A nanobody against a Xanthomonadaceae RraB-domain protein

An aspartate in one of the target's strands was the most distinctive residue of this site, presenting both a negative charge and backbone groups available for hydrogen bonding. The target was a regulator of ribonuclease activity B domain-containing protein from Xanthomonadaceae, possibly one domain of a longer chain, and the binder was a nanobody of 119 residues. All structures and changes in binding described here were computed, and none was measured.

Target sequence: MNSLEDIRALFADLREQTDWNVDGPLTWGYYFTDTSRERLKPLADHLAANGYRFVELYATEDNKRYFLHMERIERLRPETLFNRNQQMEALAAEFGVETFDGIDVEGPPG

Starting nanobody: QVKLEESGGGLVQAGRSLRLSCAASEHSFNLLNMGWFRQAPGKERESVAVIDARSGSTSYADSVKGRFTISRDNAKKTLYLQMNSLKPEDTAVYYCAAKSLFRKDGISWGQGTQVTVSS

Here is the predicted structure of the unmutated complex.
Amino acid sequence: MNSLEDIRALFADLREQTDWNVDGPLTWGYYFTDTSRERLKPLADHLAANGYRFVELYATEDNKRYFLHMERIERLRPETLFNRNQQMEALAAEFGVETFDGIDVEGPPG
Amino acid sequence: QVKLEESGGGLVQAGRSLRLSCAASEHSFNLLNMGWFRQAPGKERESVAVIDARSGSTSYADSVKGRFTISRDNAKKTLYLQMNSLKPEDTAVYYCAAKSLFRKDGISWGQGTQVTVSS
Repeated sequence: MNSLEDIRALFADLREQTDWNVDGPLTWGYYFTDTSRERLKPLADHLAANGYRFVELYATEDNKRYFLHMERIERLRPETLFNRNQQMEALAAEFGVETFDGIDVEGPPG
Repeated sequence: QVKLEESGGGLVQAGRSLRLSCAASEHSFNLLNMGWFRQAPGKERESVAVIDARSGSTSYADSVKGRFTISRDNAKKTLYLQMNSLKPEDTAVYYCAAKSLFRKDGISWGQGTQVTVSS
């Protein structure tokens, strides 16, 4: 899991490298991974019921691992994203999902 | 996994130039450490040039320093390799590679593009 210092650096990099309003809503992506597609489905349903959008549940090229991609458009600060990542780690553990893989981010919706 | 698609390879005469492109379909292109690697027949895949996501710092294999330039266009989500003064020894399949700073997922690879340099 990334440190708060790493997340603060992310926000600074986004301000420098993009024309986004980094303090406003951005599209935040959350990724989970497991060897079992079936373990990922209940987690996806739970997140979908709690305001996250399902993007994709896909297999690696060797079909040995699956990734769940969920997203939500929201305003986050470094500390709230750090806490969100801790919550995602705990949620993965609750559902028996092997790993919270991490995040990505895209600019504000249209 | 980041989806990567290389283009721009081909057959060229020694001394000429080529420019390779790698399109990425990743939301967080700005968060990708990226690079070009190559593999000649019968040899191991080797690093050619890399660019650090945060600092923009670049690094090159000794064999290509001064001839090759790595760059990126964040708006187009595209990585480039400008290859000048090409030599027959540069003949290889060239691969784009990416690693996200904020994912535990490993290195993503493109399918490669052939560069052949004739005498």

Residues were numbered sequentially along each chain, without an antibody numbering scheme. The aspartate was the target's Asp101, and in the starting model the binder's CDR3 loop ran along its strand. From that loop, Arg103, Lys104 and Asp105 all approached the target's Asp101, while Phe102 reached toward a neighbouring helix. The binder's CDR1 lay near the target's Asp104 and Glu106. Each mutant carried one replacement and was compared with the current lead, initially the starting nanobody.

For the R103G mutant, predicted affinity was far lower than for the current lead. The binder's Arg103, in CDR3, had formed a salt bridge with the target's Asp101 and rested against that residue, Tyr31 and Gly102. Glycine offered neither a charge nor a side chain to pack, and the mutant could not be placed reliably on the target. It was set aside.

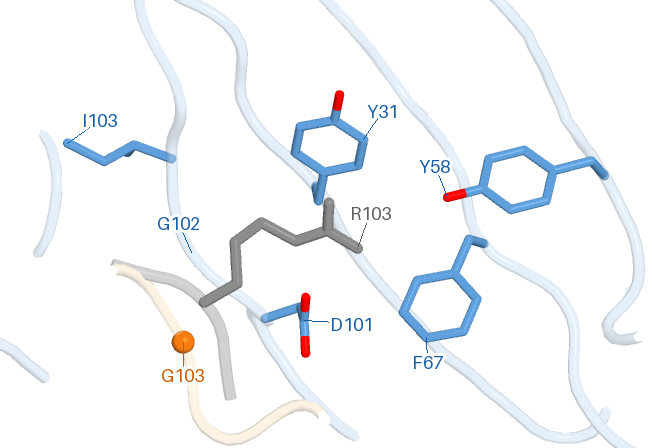
R103G is overlaid on the earlier pose, with the old side chain in gray, the new residue in orange and target residues, including Tyr31, Asp101 and Gly102, in blue. Only one of the repeated predictions is pictured each time, with dashes for its possible hydrogen bonds; the text counts only contacts that most of the models share.

When introduced into this binder, R103P severely impaired predicted binding. Again the arginine's salt bridge and packing were given up, and no dependable pose emerged. Proline stiffens a backbone where glycine loosens it, so the shared outcome suggested that the missing arginine side chain mattered more than loop flexibility. The arginine stayed.

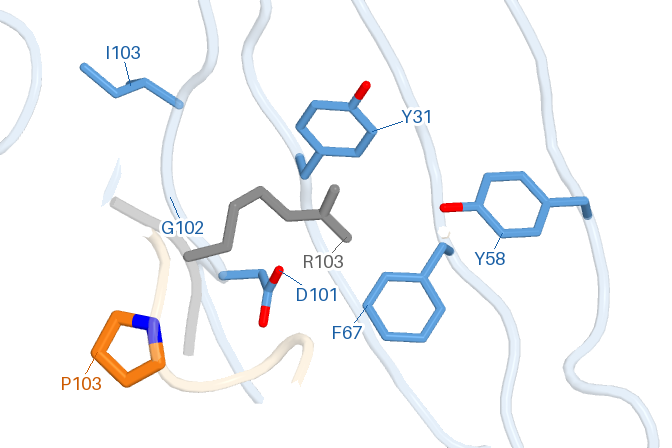
R103P is overlaid on the earlier pose near the target's Tyr31, Asp101 and Gly102.

Had the binder taken on R103S, the expected result would have been a large loss of binding. Serine can donate a hydrogen bond, but it is short and uncharged, and it probably could not replace the arginine's reach to the target's Asp101 and Tyr31. This mutant also lacked a credible pose and was dropped.

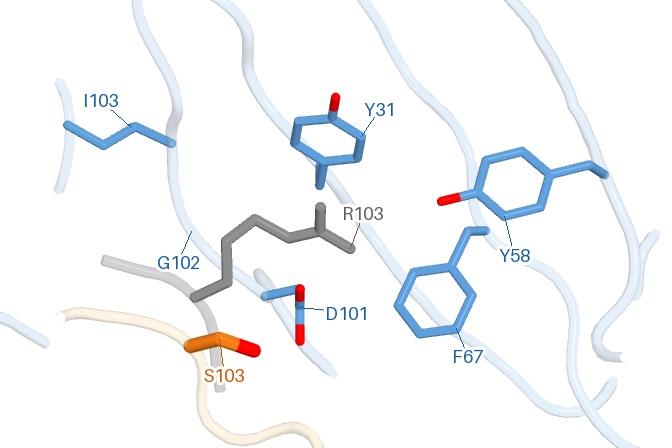
R103S is shown on the earlier pose beside the target's Tyr31, Tyr58 and Asp101.

Introducing E26G gave a steep decline in modelled binding. The binder's Glu26, in CDR1, had sat close to the target's Asp104, and removing one of two neighbouring negative charges would ordinarily be expected to help. Instead, the mutant had no well-defined position on the target. The contacts did not explain this, although glycine may have left CDR1 too flexible. Glu26 was kept.

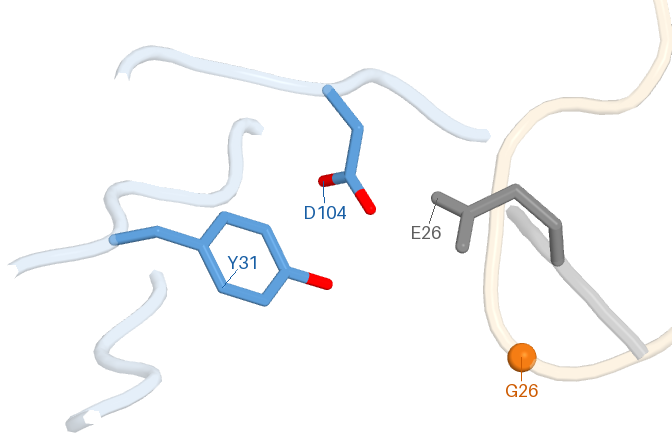
E26G is overlaid on the earlier pose with the target's Tyr31 and Asp104.

Against the target, the L101E mutant was predicted to perform on par with the current lead. The binder's Leu101, in CDR3, had only grazed the target's Asn2, and the glutamate made a hydrogen bond to that residue through its backbone. Elsewhere, the binder's Arg54 gained packing against the target's Asp13 and a backbone hydrogen bond to Gln17. The side chain at position 101 seemed to contribute little either way, and the replacement was not carried forward.

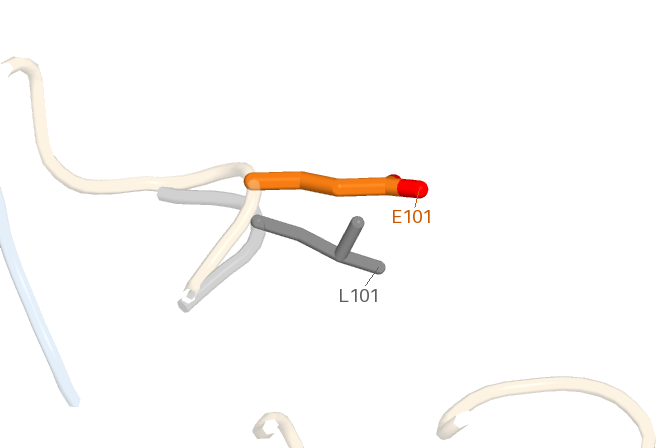
L101E is shown in close-up, with no target residue near enough to be drawn.

For the D105Y mutant, computed affinity was higher than for the current lead. The binder's Asp105, in CDR3, had leaned on the target's Phe67 and made a backbone hydrogen bond to Asp101, but this held two negative charges close together. Tyrosine kept the hydrogen bond and the Phe67 contact, removed the like-charge pairing and added packing against the target's Thr99. A neutral aromatic ring plausibly suited this patch better than a carboxylate did.

The pose also shifted. The binder's His27 left the target's Asp104 and gained contact with Trp20, and its Glu26 no longer lay near that aspartate. The binder's Gln1 now bonded to the target's Tyr58 through its side chain and to Asp104 through its backbone. The gain may therefore have come partly from this wider rearrangement. The D105Y mutant became the current lead.

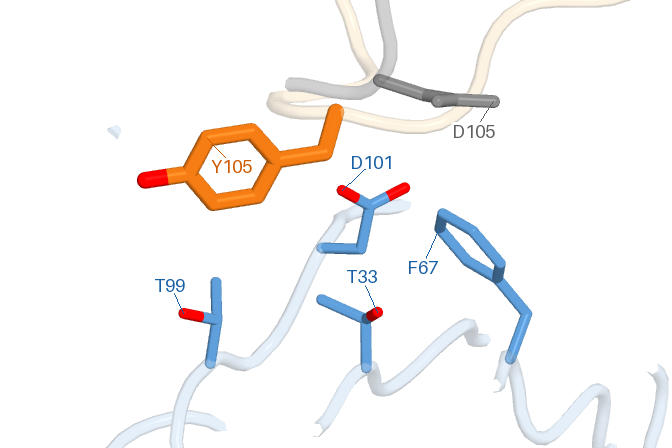
D105Y is shown with the target's Thr33, Phe67, Thr99 and Asp101.

Placed in this new lead, S28R impaired predicted binding. In the shifted pose, the binder's Ser28, in CDR1, had been hydrogen bonded to Asp13 on the target's helix. Arginine instead formed salt bridges with the target's Asp104 and Glu106 and lay against Val105. The binder's Gln1 and Arg103 gained some packing, but its Leu31 lost contact with the target's Leu10, and Gln1 lost its backbone bond to Asp104. The new salt bridges apparently did not repay the loss of CDR1's hold on the helix, so Ser28 remained.

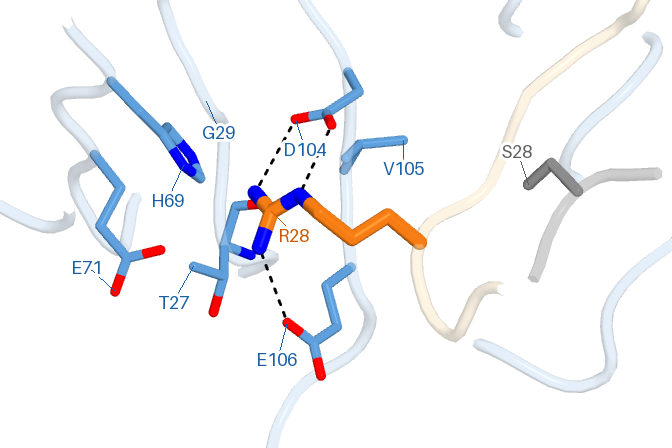
S28R is shown near the target's Asp104, Val105 and Glu106, with the old binder laid onto the new pose.

Were the binder to take on R54D, the prediction was an improvement in binding. The binder's Arg54, in CDR2, had by then formed a salt bridge with the target's Asp6, whereas aspartate made no lasting contact with the target. The binder's Lys104 also lost one backbone hydrogen bond to the target's Asp101, though the pairing between their main chains survived. These losses did not explain the gain, but they suggested that the Arg54 salt bridge was dispensable. This mutant, carrying both D105Y and R54D, became the current lead.

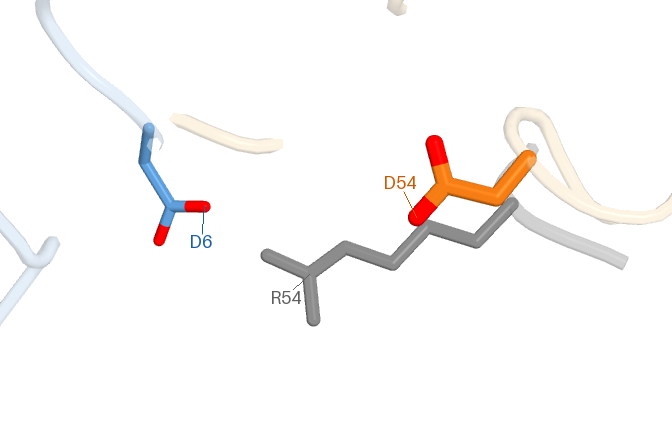
R54D is shown with the target's Asp6.

Introducing N30S produced no real shift in predicted binding. The binder's Asn30, in CDR1, had donated a hydrogen bond to the target's Asp13, and serine did the same. The only contact gained elsewhere was between the binder's Gln1 and the target's Tyr31. Either small polar side chain seemed able to serve the aspartate, and the lead kept its asparagine.

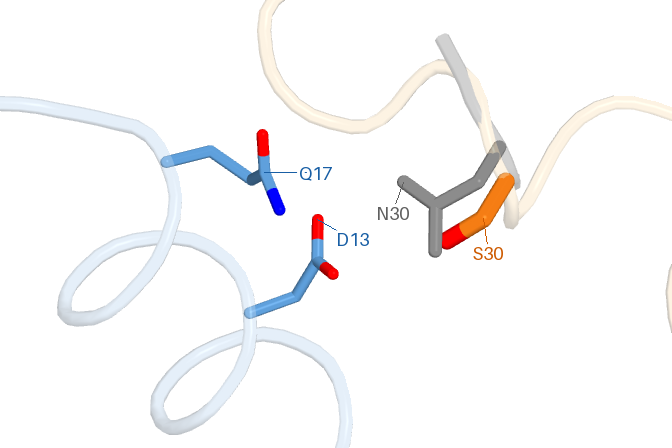
N30S is shown beside the target's Asp13 and Gln17.

The F102K mutant performed far worse than the current lead in the calculations. The binder's Phe102, in CDR3, had nestled among the target's Asn2, Asp6, Ile7, Leu10 and Ile103, while its backbone hydrogen bonded to that of Ile103. With lysine there, no trustworthy pose was found. Despite the nearby aspartate, a flexible, charged side chain was probably a poor substitute for a ring among these largely hydrophobic neighbours. Phe102 was retained.

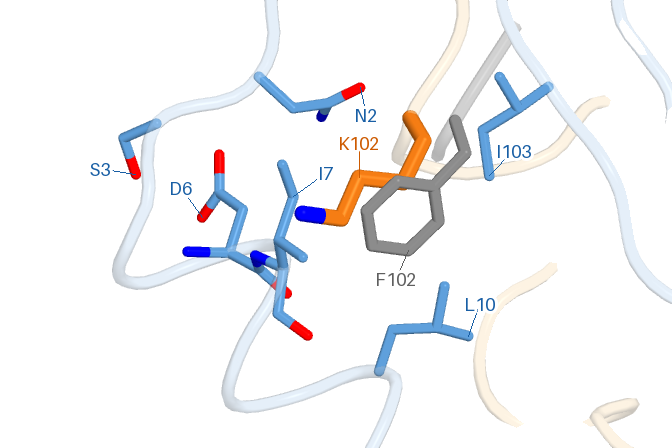
F102K is overlaid on the earlier pose among the target's Asp6, Ile7, Leu10 and Ile103.

For the F102G mutant, predicted affinity was far below that of the current lead. Glycine could in principle still pair with the backbone of the target's Ile103, but it left nothing to fill the space beside Ile7 and Leu10, and the binder's placement became uncertain. Since this replacement added no charge, the loss of the ring's packing was the simplest explanation covering both mutants at this position. It too was dropped.

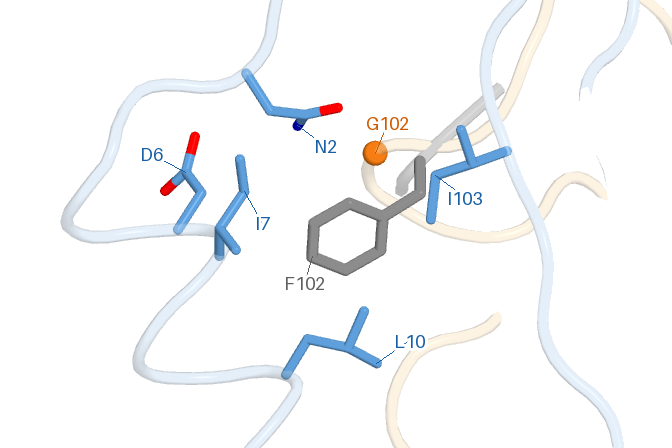
F102G is overlaid on the earlier pose with the target's Asn2, Ile7, Leu10 and Ile103.

When introduced into the lead, K104R had essentially no effect on modelled binding. The binder's Lys104, in CDR3, had lain against the target's Thr99 and Asp101 and paired with the backbone of Asp101. Arginine preserved the packing and backbone pairing with Asp101, though not the Thr99 contact. The two long, basic side chains appeared interchangeable, and lysine stayed.

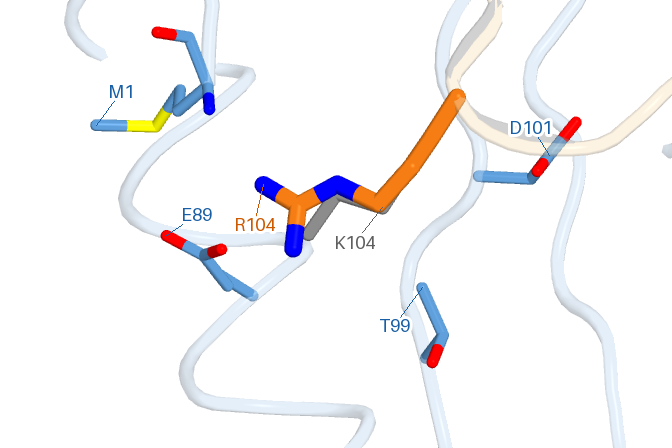
K104R is shown with the target's Glu89, Thr99 and Asp101.

Had the lead taken on R103A, a large loss of binding would have been expected. In this design the binder's Arg103 still formed its salt bridge with the target's Asp101 and lay against Tyr31 and Gly102. Alanine removes a side chain's reach without the backbone peculiarities of glycine or proline, yet it too left no reliable pose. That strengthened the inference that the arginine side chain itself was needed, and it was kept.

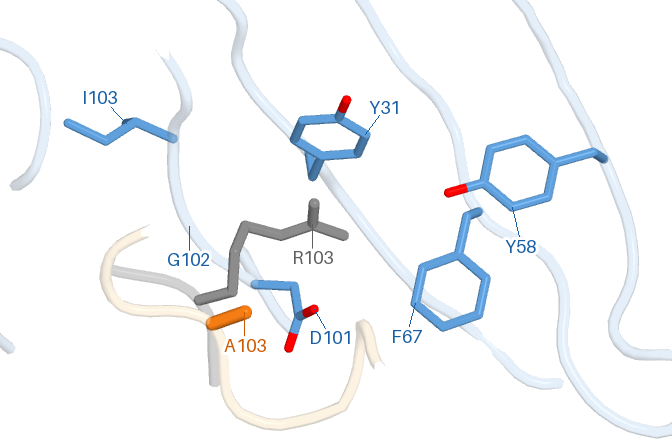
R103A is shown near the target's Tyr31, Asp101 and Gly102.

Introducing N30V brought a decline in computed binding. Valine could not supply the hydrogen bond that the binder's Asn30 had made to the target's Asp13, and it rested against Gln17 instead. In the same loop, Ser28 lost its own bond to the target's Asp13 and His27 lost contact with Thr18, while the binder's Gln1 lost its backbone bond to Asp104. Gains by the binder's Gln1 and Arg103 at the target's Tyr58, and by Lys104 at Asp101, evidently did not compensate. Together with the tolerated serine, this pointed to a preference for a hydrogen bond donor at position 30. The replacement was not adopted.

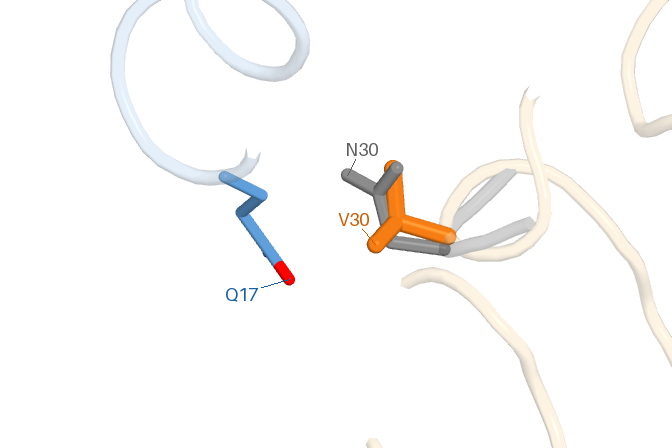
N30V is shown beside the target's Gln17, with the old binder laid onto the new pose.

Against the target, an R103G mutant of the current lead was predicted to perform far worse than its parent. As in the starting nanobody, glycine gave up the salt bridge to the target's Asp101 and the packing on Tyr31 and Gly102, and no convincing pose remained. D105Y and R54D had apparently not relieved the dependence on Arg103, so the lead was unchanged.

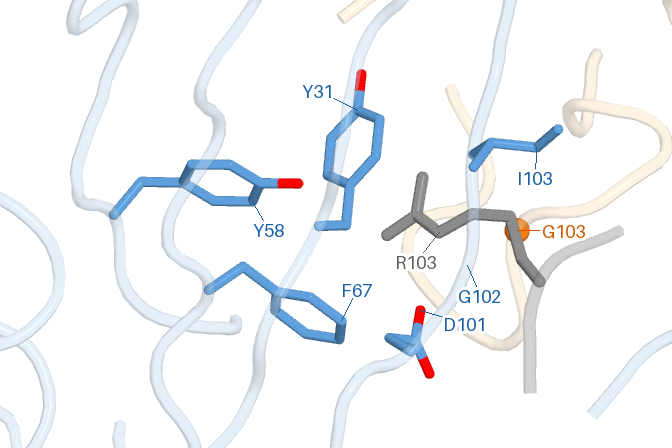
R103G is shown near the target's Tyr31, Asp101 and Gly102.

For the K104G mutant, predicted affinity was much lower than for the current lead. The binder's Lys104 had packed against the target's Thr99 and Asp101 and paired with the Asp101 backbone, but glycine held no stable contact. The pose moved, and the binder lost contacts from Arg103 to the target's Gly102, from Gln1 to Asp104 and from the framework's Arg45 to Glu61. Since arginine had been tolerated here, a long side chain probably helped keep the CDR3 backbone seated on the strand. Lys104 was kept.

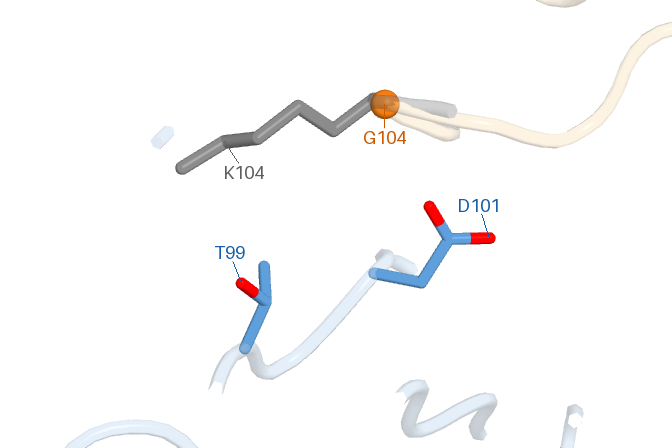
K104G is shown with the target's Thr99 and Asp101.

The best design overall carried D105Y and R54D. It was predicted to bind far better than the starting nanobody, and its interface was modelled with confidence.

Final nanobody: QVKLEESGGGLVQAGRSLRLSCAASEHSFNLLNMGWFRQAPGKERESVAVIDADSGSTSYADSVKGRFTISRDNAKKTLYLQMNSLKPEDTAVYYCAAKSLFRKYGISWGQGTQVTVSS

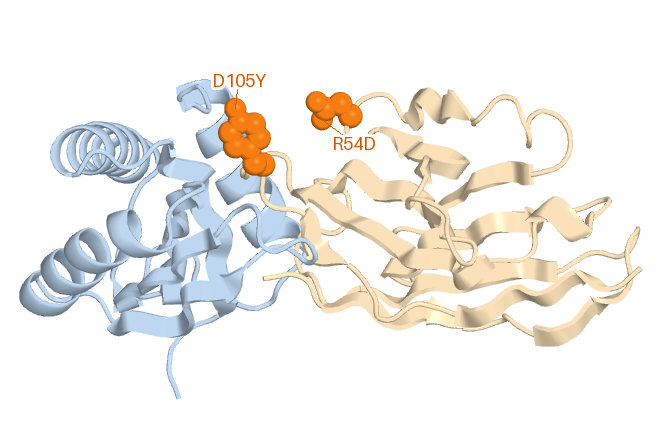
The whole final complex is shown with the target in pale blue, the binder in pale orange and the side chains changed by R54D and D105Y as orange spheres.

The predictions favored a binder whose CDR3 lay along the target's strand from Asp101 to Ile103, held by backbone hydrogen bonds. On the binder, they called for a bulky hydrophobic ring at position 102 to pack against the target's Ile7, Leu10 and Ile103, and for arginine at 103 to pair with Asp101 and rest on Tyr31. Position 104 suited a long basic side chain, either lysine or arginine, and position 105 did better with a neutral tyrosine beside the target's Thr99 than with an acid near Asp101.

Around that core, the predictions favored small polar side chains at binder positions 28 and 30 to hydrogen bond with the target's Asp13, and aspartate over arginine at 54, for reasons the contacts left unclear. Position 101 accepted leucine or glutamate. The replacements to avoid were glycine at 26, 102 or 104, lysine at 102, small residues or proline at 103, valine at 30 and arginine at 28. Although the site was rich in acidic residues, extra salt bridges did not in themselves improve predicted binding, and the one the models most clearly favored keeping joined the binder's Arg103 to the target's Asp101.